Fitting a minibinder to a zinc metalloproteinase

A protease cleft is a mixed chemical surface: backbone groups that need hydrogen-bond partners lie beside greasy side chains and a polar metal site. A binder has to satisfy these neighbors together, repaying the cost of each water molecule it displaces. Here the target is an extracellular zinc metalloproteinase of the M10 family from Bacilli, possibly a single domain of it, and the binder has 64 residues. All structures and outcomes below are model predictions, and none comes from an experiment.

Target sequence: MKNKYSAKLGLTTLTVIFGLGLTPIANAKSIATPYSRSRWPHAQVTYVIQASSYERHVYQAAIQAWNATGHFKFVPGTTAHHQITLGTSNATSGQYYRLAGITFSTGYTNGYYTKAQVYLLTRNFVRYHYSYTDQVHVAEHELGHTIGLEHSRDRHSVMLADNRYNGISAADSAAVRLRYRLPVGRL

Starting binder: MSEKEIKKKLLQLISFLHFNGVDTEPYYLKDKSDEEILKEVKKVVKEITGEDYDPEAIFNFLEM

Predicted starting complex, target first:
Amino acid sequence: MKNKYSAKLGLTTLTVIFGLGLTPIANAKSIATPYSRSRWPHAQVTYVIQASSYERHVYQAAIQAWNATGHFKFVPGTTAHHQITLGTSNATSGQYYRLAGITFSTGYTNGYYTKAQVYLLTRNFVRYHYSYTDQVHVAEHELGHTIGLEHSRDRHSVMLADNRYNGISAADSAAVRLRYRLPVGRL
Amino acid sequence: MSEKEIKKKLLQLISFLHFNGVDTEPYYLKDKSDEEILKEVKKVVKEITGEDYDPEAIFNFLEM
């Protein structure tokens, strides 16, 4: 079975110094979240949500989470003018049988994205009993792809290839900050 | 690319075509290698996205 959920790991509470008010914290090492050679020209994109009320709230929560990092901004667009579409699909068979979400990013050969399309596979959410919070984590993962993040092997990263339980980690947030300080093509 | 990487890429691009309104059933029925089908699919992707677009920037999915 390839599906593994992240367990909270690596936080060790140590009591080191009595009387000083310090609590030592042992931190697990994180793995830097990889990112694409491609990115948007600016750390900001316009979006439209094409989903029912439930998944609209899921997307809005995921957008708020990324915007709260301060390193990338998702801004509402209009039907006529936007860069990203955020939708849903009833696809459940063949290659879609075990997928939670799909992101398509298109761009120029110079490395700048011009468009992205995200689909949450809502029939699979029902089939596999994804909670609202699980769906927000999936939407955060797909939005991470639209920003330009790739799959991480860090068990705490939202960009884990089979993520269900992780929100945006510090490593994910740092990767966005770094990506948008570098020109396209540089890693 | 390994044969597994070619198949993964092919399925991703077929998915892109499907979600963009292309009839993709013929790609599942062809008696050709995955590499040959990938070349055909890449041409159709490029026709849809335009000659200035980079089709290697298309595809990401989250497994359950």
């Amino acid at each position: 079975m390839k599906n593994k959920y992240s367990a909270k790991l690596g936080l060790t509470t140590l009591t080191v110094i009595f009387g000083l008010g310090l609590t030592p914290i042992a931190n697990a090492k994180s793995i830097a979240t990889p990112y694409s050679r491609s990115r948007w020209p600016h750390a900001q994109v316009t979006y439209v949500i094409q989903a029912s009320s439930y998944e609209r709230h899921v997307y809005q929560a995921a957008i708020q989470a990324w915007n709260a990092t301060g390193h990338f901004k998702f801004v509402p667009g209009t039907t006529a003018h936007h860069q990203i579409t955020l939708g849903t699909s009833n696809a459940t068979s063949g290659q879609y049988y075990r997928l939670a979400g799909i992101t398509f990013s298109t761009g120029y050969t110079n490395g700048y994205y011009t468009k992205a399309q995200v689909y949450l596979l809502t029939r699979n959410f029902v089939r596999y009993h994804y909670s609202y919070t699980d769906q927000v984590h999936v939407a955060e993962h797909e939005l991470g792809h639209t920003i330009g993040l790739e799959h991480s092997r860090d068990r705490h990263s939202v960009m884990l290839a089979d993520n269900r339980y992780n929100g945006i980690s510090a490593a994910d947030s740092a990767a966005v900050r770094l990506r948008y300080r570098l020109p396209v093509g540089r890693l | 690319m390994s044969e597994k990487e070619i198949k993964k890429k092919l399925l991703q691009l077929i998915s892109f075509l499907h979600f963009n309104g292309v009839d993709t059933e013929p790609y599942y029925l062809k008696d050709k290698s995955d590499e040959e089908i990938l070349k055909e699919v890449k041409k159709v992707v490029k026709e849809i996205t335009g000659e200035d677009y980079d089709p290697e920037a298309i595809f990401n999915f989250l497994e359950m």

At the start, the binder's first helix lies against target Y96 and F104. Its C-terminal strand and tail pair with the target backbone from T109 to R98, passing the zinc-binding motif that includes target H141, E142 and H145. Each round edits the running best, initially this design, and is compared with it. Edits always refer to binder residues.

Round 1. What does F61W do in the binder's strand?

Result: Predicted binding is essentially unchanged, and the edit is not kept. Tryptophan rests on target L99 and I102 as phenylalanine did, and adds a hydrogen bond, involving backbone, to target H151. There seems to be room for the larger ring but little reward.

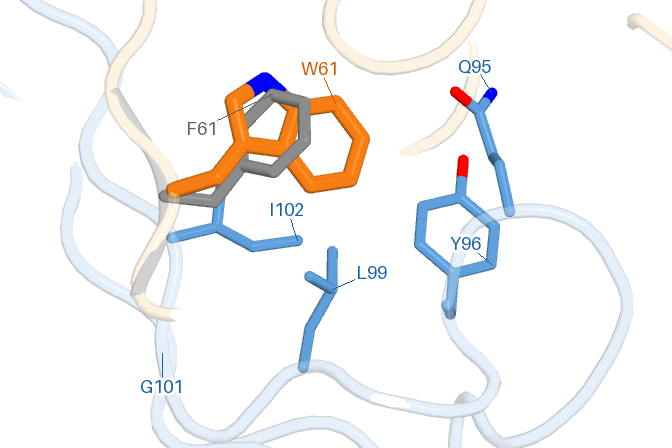
F61W near target L99 and I102, with the old side chain gray, the new one orange and target residues blue. Here and below, any dashes link polar atoms that lie close in one sampled model; the text follows the consensus of the predictions, so the two can differ.

Round 2. How does the binder respond to F19R + I58V, in the first helix and the strand?

Result: The pair is predicted to impair binding severely and is dropped. F19 had nestled among target S89, Y96, I102, F104 and Y119, while I58 paired with target S105. The variant cannot be placed reliably, so its contacts are unknown. Putting a charge into a largely aromatic pocket is a plausible cause, though the edits are not tested separately.

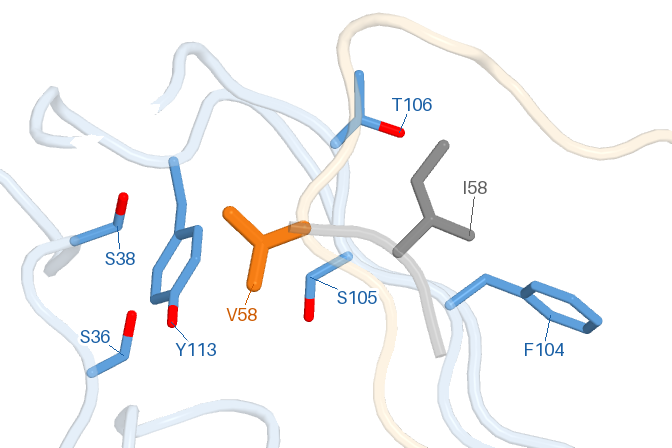
I58V near target F104, S105 and T106.

Round 3. What follows from S15A in the first helix?

Result: This edit is predicted to improve binding, and it enters the running best. Alanine gives up serine's hydrogen bond to target Y96 but still touches Y96 and F104. Binder H18 now reaches Y96, and binder F19 gains a backbone-mediated hydrogen bond to target Y119. A small, nonpolar, helix-favoring residue probably suits these rings better than a hydroxyl does.

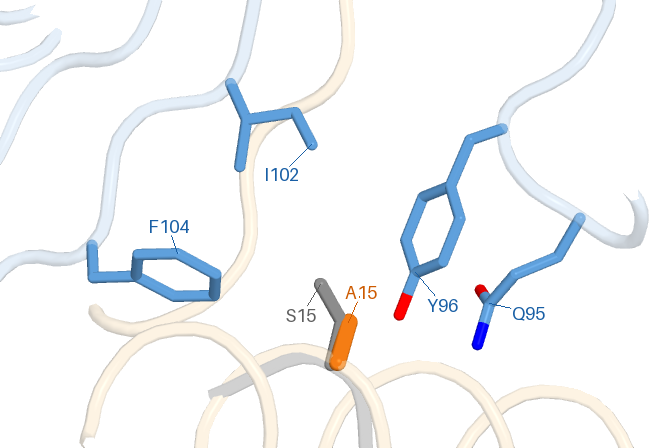
S15A beside target Y96 and F104.

Round 4. What about F16E + F59N, in the first helix and the strand?

Result: Together they are predicted to impair binding greatly, so both phenylalanines stay. Each had leaned on target F104, and the variant has no dependable pose. Swapping the nonpolar cover of that ring for a carboxylate and an amide is likely costly, but the share due to each is unknown.

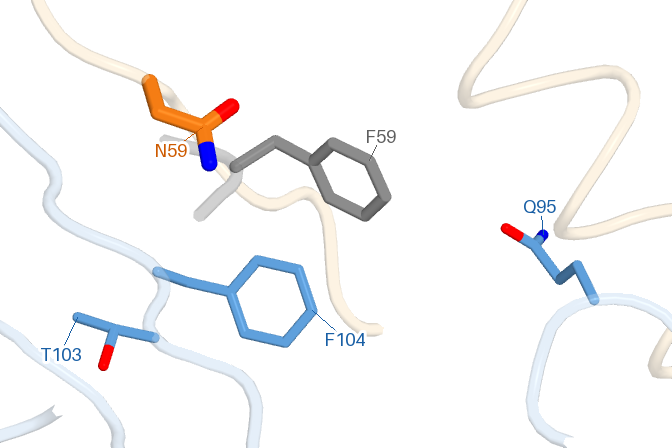
F59N near target Q95, T103 and F104, with the variant laid onto the earlier design's pose.

Round 5. How does F19W + D52P fare, in the first helix and the loop before the strand?

Result: The variant is set aside, as it is predicted to impair binding sharply. W19 occupies the same pocket, also reaching target A91 and hydrogen bonding to Y96, but the bond to Y119 disappears. P52 only grazes target Y108, which aspartate lay against. Binder L11 and D54 lose their packing on target Q95 and T109, respectively. Either the bulkier ring or the rigid proline could be disturbing the fit.

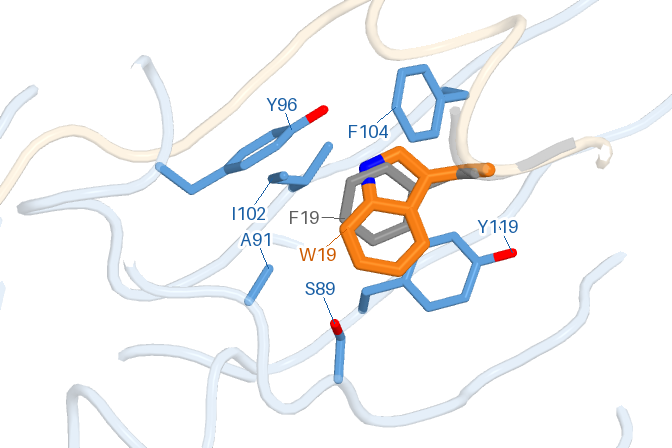
F19W among target S89, A91, Y96, I102, F104 and Y119.

Round 6. What is the effect of L62E in the tail?

Result: Predicted binding holds about level, and leucine stays. L62 paired with the backbone of target A100 and G101 and sat against A100, V138, H141, D162 and N163. Glutamate leaves that site, touching target L99 and making a backbone-mediated bond to H151. New contacts from binder Y53 to target T114 and binder D54 to target T109 may compensate.

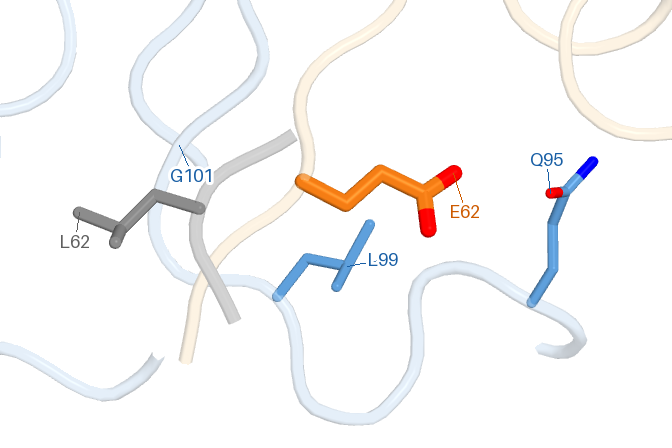
L62E near target Q95, L99 and G101, with the old binder laid onto the new pose.

Round 7. And the opposite charge, L62K?

Result: No appreciable change in binding is predicted, so lysine is not adopted. It preserves the pairing with target A100 and G101, lies along H141 and hydrogen bonds to the backbone of A161, D162 and N163. These bonds may just repay the cost of taking its charge out of water.

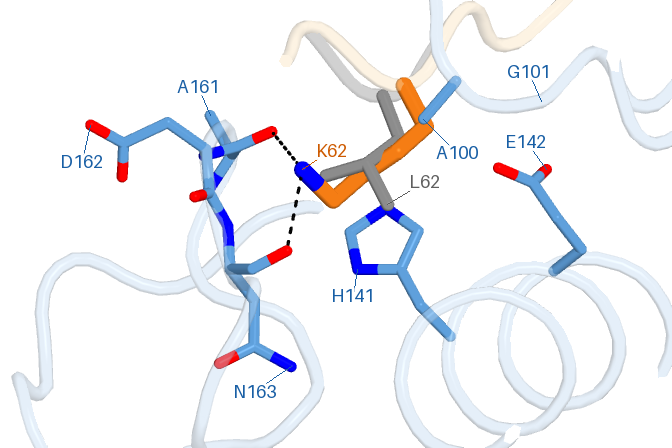
L62K among target H141, A161, D162 and N163.

Round 8. What happens with L11Q in the first helix?

Result: The edit makes little difference to predicted binding and is left behind. The backbone-mediated bond to target Q95 survives, while leucine's packing on Q95 and the bond from binder F19 to target Y119 go. That packing appears to contribute little.

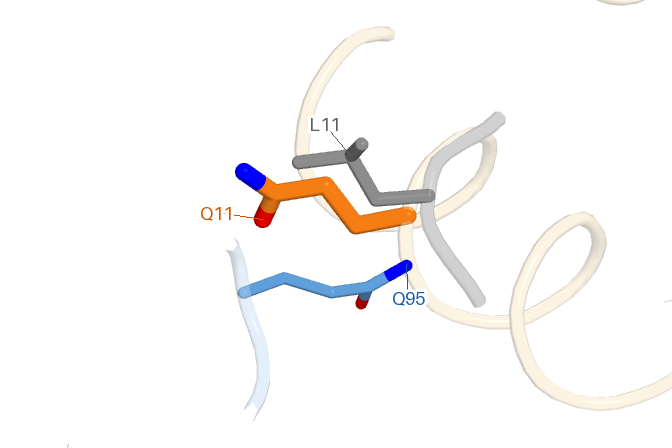
L11Q beside target Q95.

Round 9. What comes of F16L + M64I, in the first helix and at the C-terminus?

Result: The combination is predicted to impair binding and is discarded. L16 still meets target F104, but binder N20 loses its hydrogen bond to target Q117. I64 keeps methionine's backbone pairing with target R98 and its place among L99, A100, N124, Y128 and Y130, though it misses F125. Both replacements are hydrophobic, so shape or reach may be the issue.

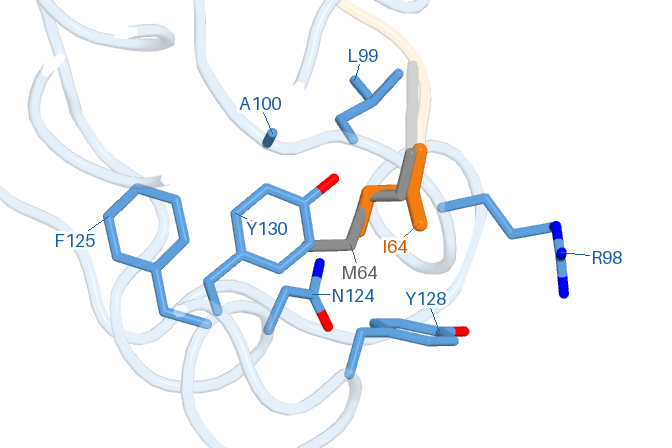
M64I among target R98, L99, N124, F125, Y128 and Y130.

Round 10. What does the isomer swap L62I do in the tail?

Result: Binding is predicted to stay much the same, and the running best stands. Isoleucine touches only target A100, giving up the backbone pairing and leucine's other contacts. The contacts do not explain why this costs so little, but three quite different replacements now suggest that position 62 is permissive in this design.

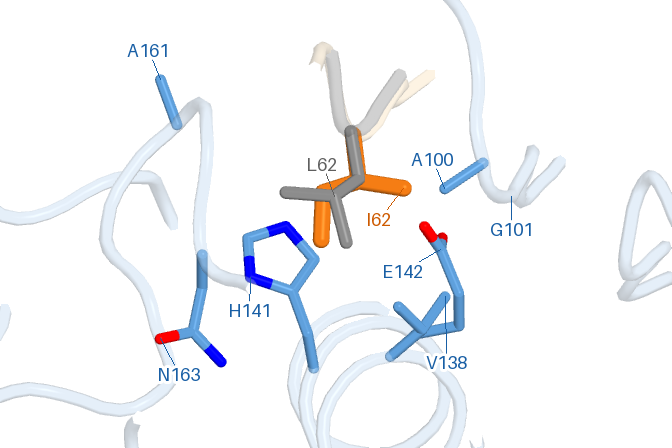
L62I near target A100, G101, V138 and H141.

Round 11. How do the neighboring helix edits A15M + F16W play out?

Result: They are predicted to impair binding heavily, and neither is kept. M15 extends beyond target Y96 and F104 to Q95, and W16 remains on F104. The binder shifts, breaking the hydrogen bonds from its L11 to target Q95 and its N20 to target Q117. The combined bulk probably prevents the helix from seating as before.

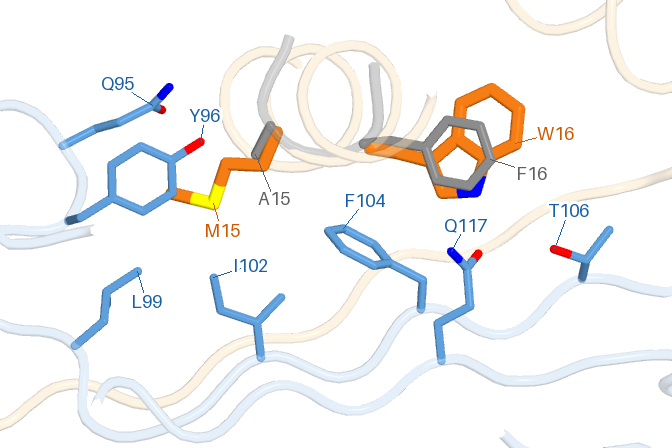
A15M + F16W near target Q95, Y96, F104 and Q117.

Round 12. What does E63Y + M64I bring to the tail?

Result: The pair is neutral for predicted binding and is not carried forward. Y63 retains glutamate's backbone pairing with target A161 and adds contact with L99, while I64 again misses target F125. This hints that F16L caused the loss in round 9, although tyrosine could be masking a penalty from M64I.

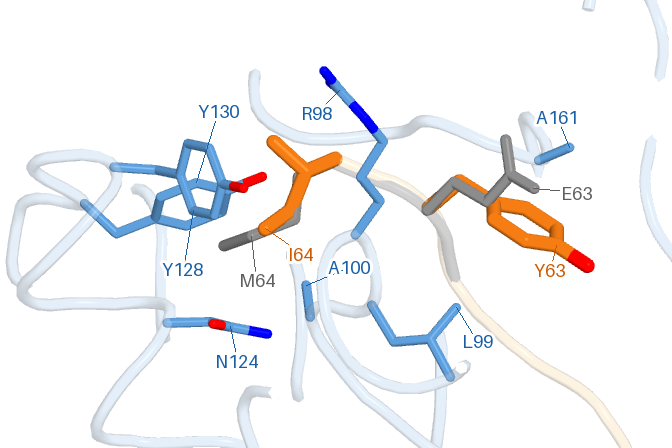
E63Y + M64I near target L99, Y128, Y130 and A161.

Round 13. What about D52V in the loop before the strand?

Result: Predicted binding hardly moves, and aspartate remains. The pose shifts, and valine trades contact with target Y108 for a glancing touch on T109. The Y108 contact seems dispensable.

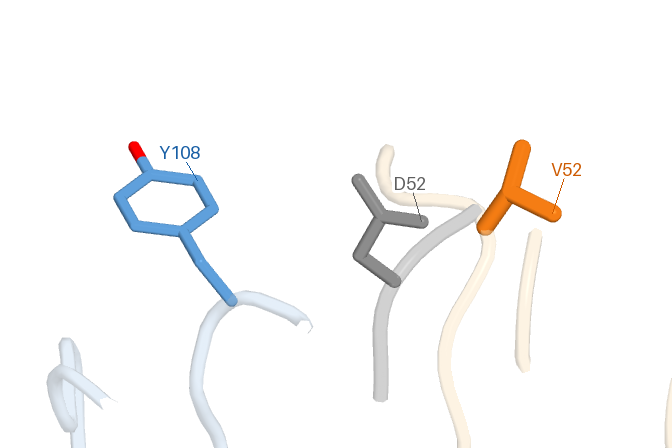
D52V beside target Y108.

Round 14. What is the effect of T49S in the third helix?

Result: The running best is retained, with no clear change in predicted binding. Threonine only brushed target T106, and serine has no lasting target contact. The missing methyl group probably had little to do.

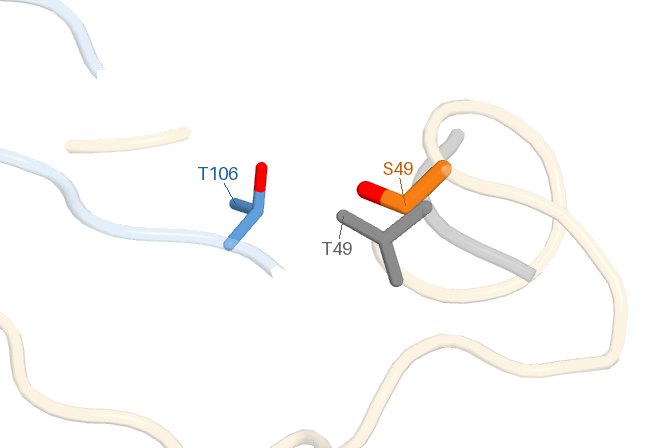
T49S beside target T106.

Round 15. How does the strand respond to D54E + N60S?

Result: These edits are predicted to improve binding greatly, and both join the running best. E54 has no stable target contact, whereas aspartate touched T109. N60 had paired with target T103 and rested on H145; S60 instead pairs with A100 and G101 and hydrogen bonds to H141 and E142. The strand has slid by two residues, placing serine where binder L62 was. Binder E56 now pairs with target S105, despite nearing the like charge of target E150. Binder A57 meets target F104, and binder M64 leaves target A100. A small hydroxyl plausibly suits the polar catalytic center, but neither edit is isolated.

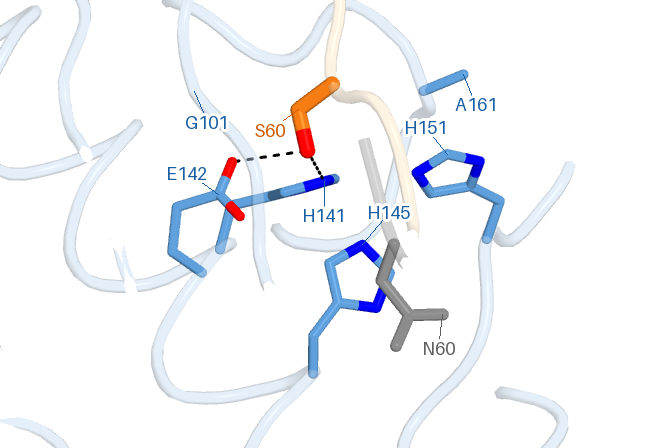
N60S near target G101, H141, E142 and H145, with the old binder laid onto the new pose.

Round 16. What does E63V do in the repositioned tail?

Result: Binding is predicted to be about equal, so the edit is passed over. E63 now forms a salt bridge with target R164 and lies against R164 and Y165. Valine gives up the bridge and Y165, touches D162 and keeps the backbone-mediated bonds to Y130 and R164. The ion pair appears to be worth little, perhaps because water competes for it.

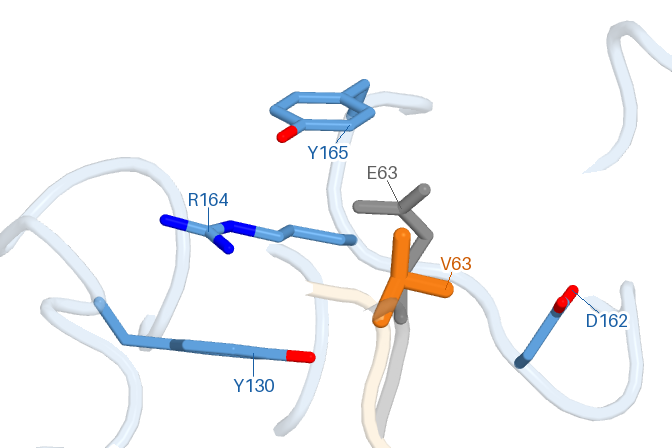
E63V near target Y130, D162, R164 and Y165.

Round 17. What follows from Y53K + E63Y, on either side of the strand?

Result: The pair is predicted to improve binding and becomes part of the running best. K53 keeps tyrosine's contacts with target G107 and Y108, exchanging T106 for T114. Binder D52 gains contact with Y108, and binder E54 pairs with G107, extending the strand pairing. Y63 forfeits the salt bridge and backbone bond to target R164 but lies against R164 and Y165, still bonded to Y130. An aromatic ring suits such flat side chains, though the gain could come from either edit.

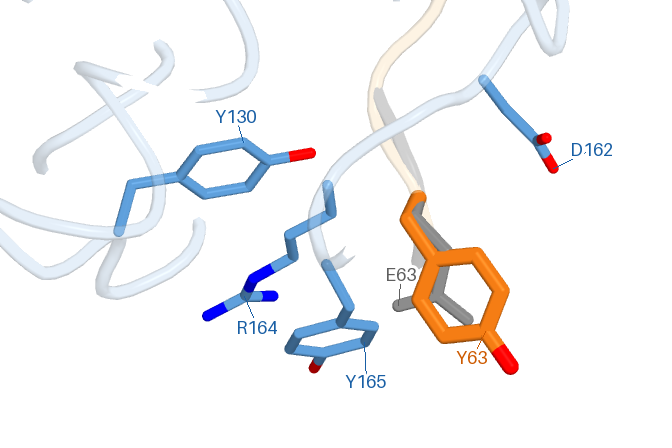
E63Y near target Y130, R164 and Y165.

Round 18. How does L11H + F61M fare, in the first helix and the strand?

Result: This variant is predicted to impair binding and is not retained. H11 keeps leucine's contacts with target Q95. M61 still touches target L99 and D162 and pairs with A161, but loses the ring's packing on A161, and binder M64 slips off target Y128. Since position 11 tolerated glutamine, F61M is the likelier cause, though this is unconfirmed.

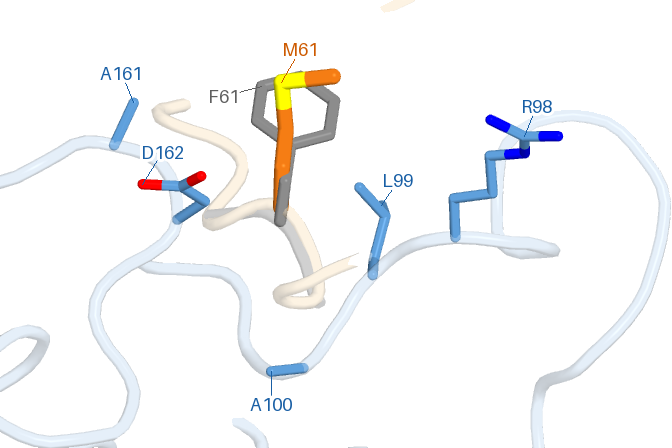
F61M near target L99, A161 and D162.

The best design overall is that of round 17, carrying S15A + Y53K + D54E + N60S + E63Y. It is predicted to bind far better than the start, and its interface is modelled with confidence.

Final binder: MSEKEIKKKLLQLIAFLHFNGVDTEPYYLKDKSDEEILKEVKKVVKEITGEDKEPEAIFSFLYM

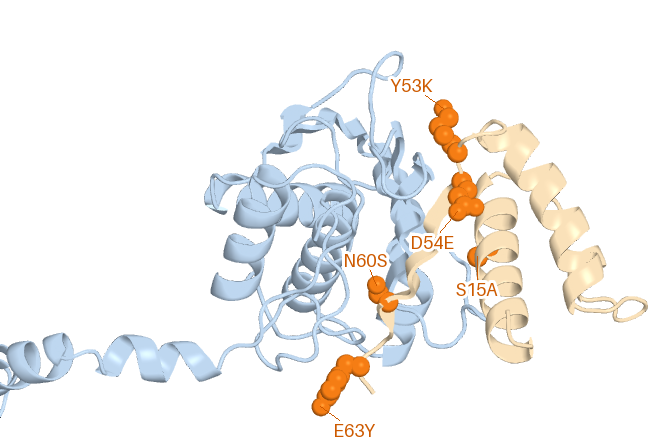
The final complex, with the target pale blue, the binder pale orange and side chains that differ from the start as orange spheres.

What does this target want? On the helix, the predictions favor a small nonpolar residue at binder position 15 against target Y96 and F104, with phenylalanine at 16 on F104 and at 19 in the pocket by Y119. Binder N20 supplies a hydrogen bond to target Q117. Charge or extra bulk on this face is best avoided, as is losing the ring at 59, though that evidence comes entirely from paired edits.

Along the cleft, the predictions favor backbone pairing in the shifted register: binder E54 with target G107, E56 with S105, I58 with T103, and a small polar S60 with A100 and G101, beside H141 and E142. Beyond it they favor an aromatic residue at 61 by target L99 and A161, leucine at 62 by Y128 and Y130, and tyrosine at 63 by R164 and Y165, together with lysine at 53. Binder positions 11, 49 and 52 tolerate the single edits tried, and the salt bridge to target R164 appears expendable. The modelled interface rests on a closely fitted helix and a well-registered strand.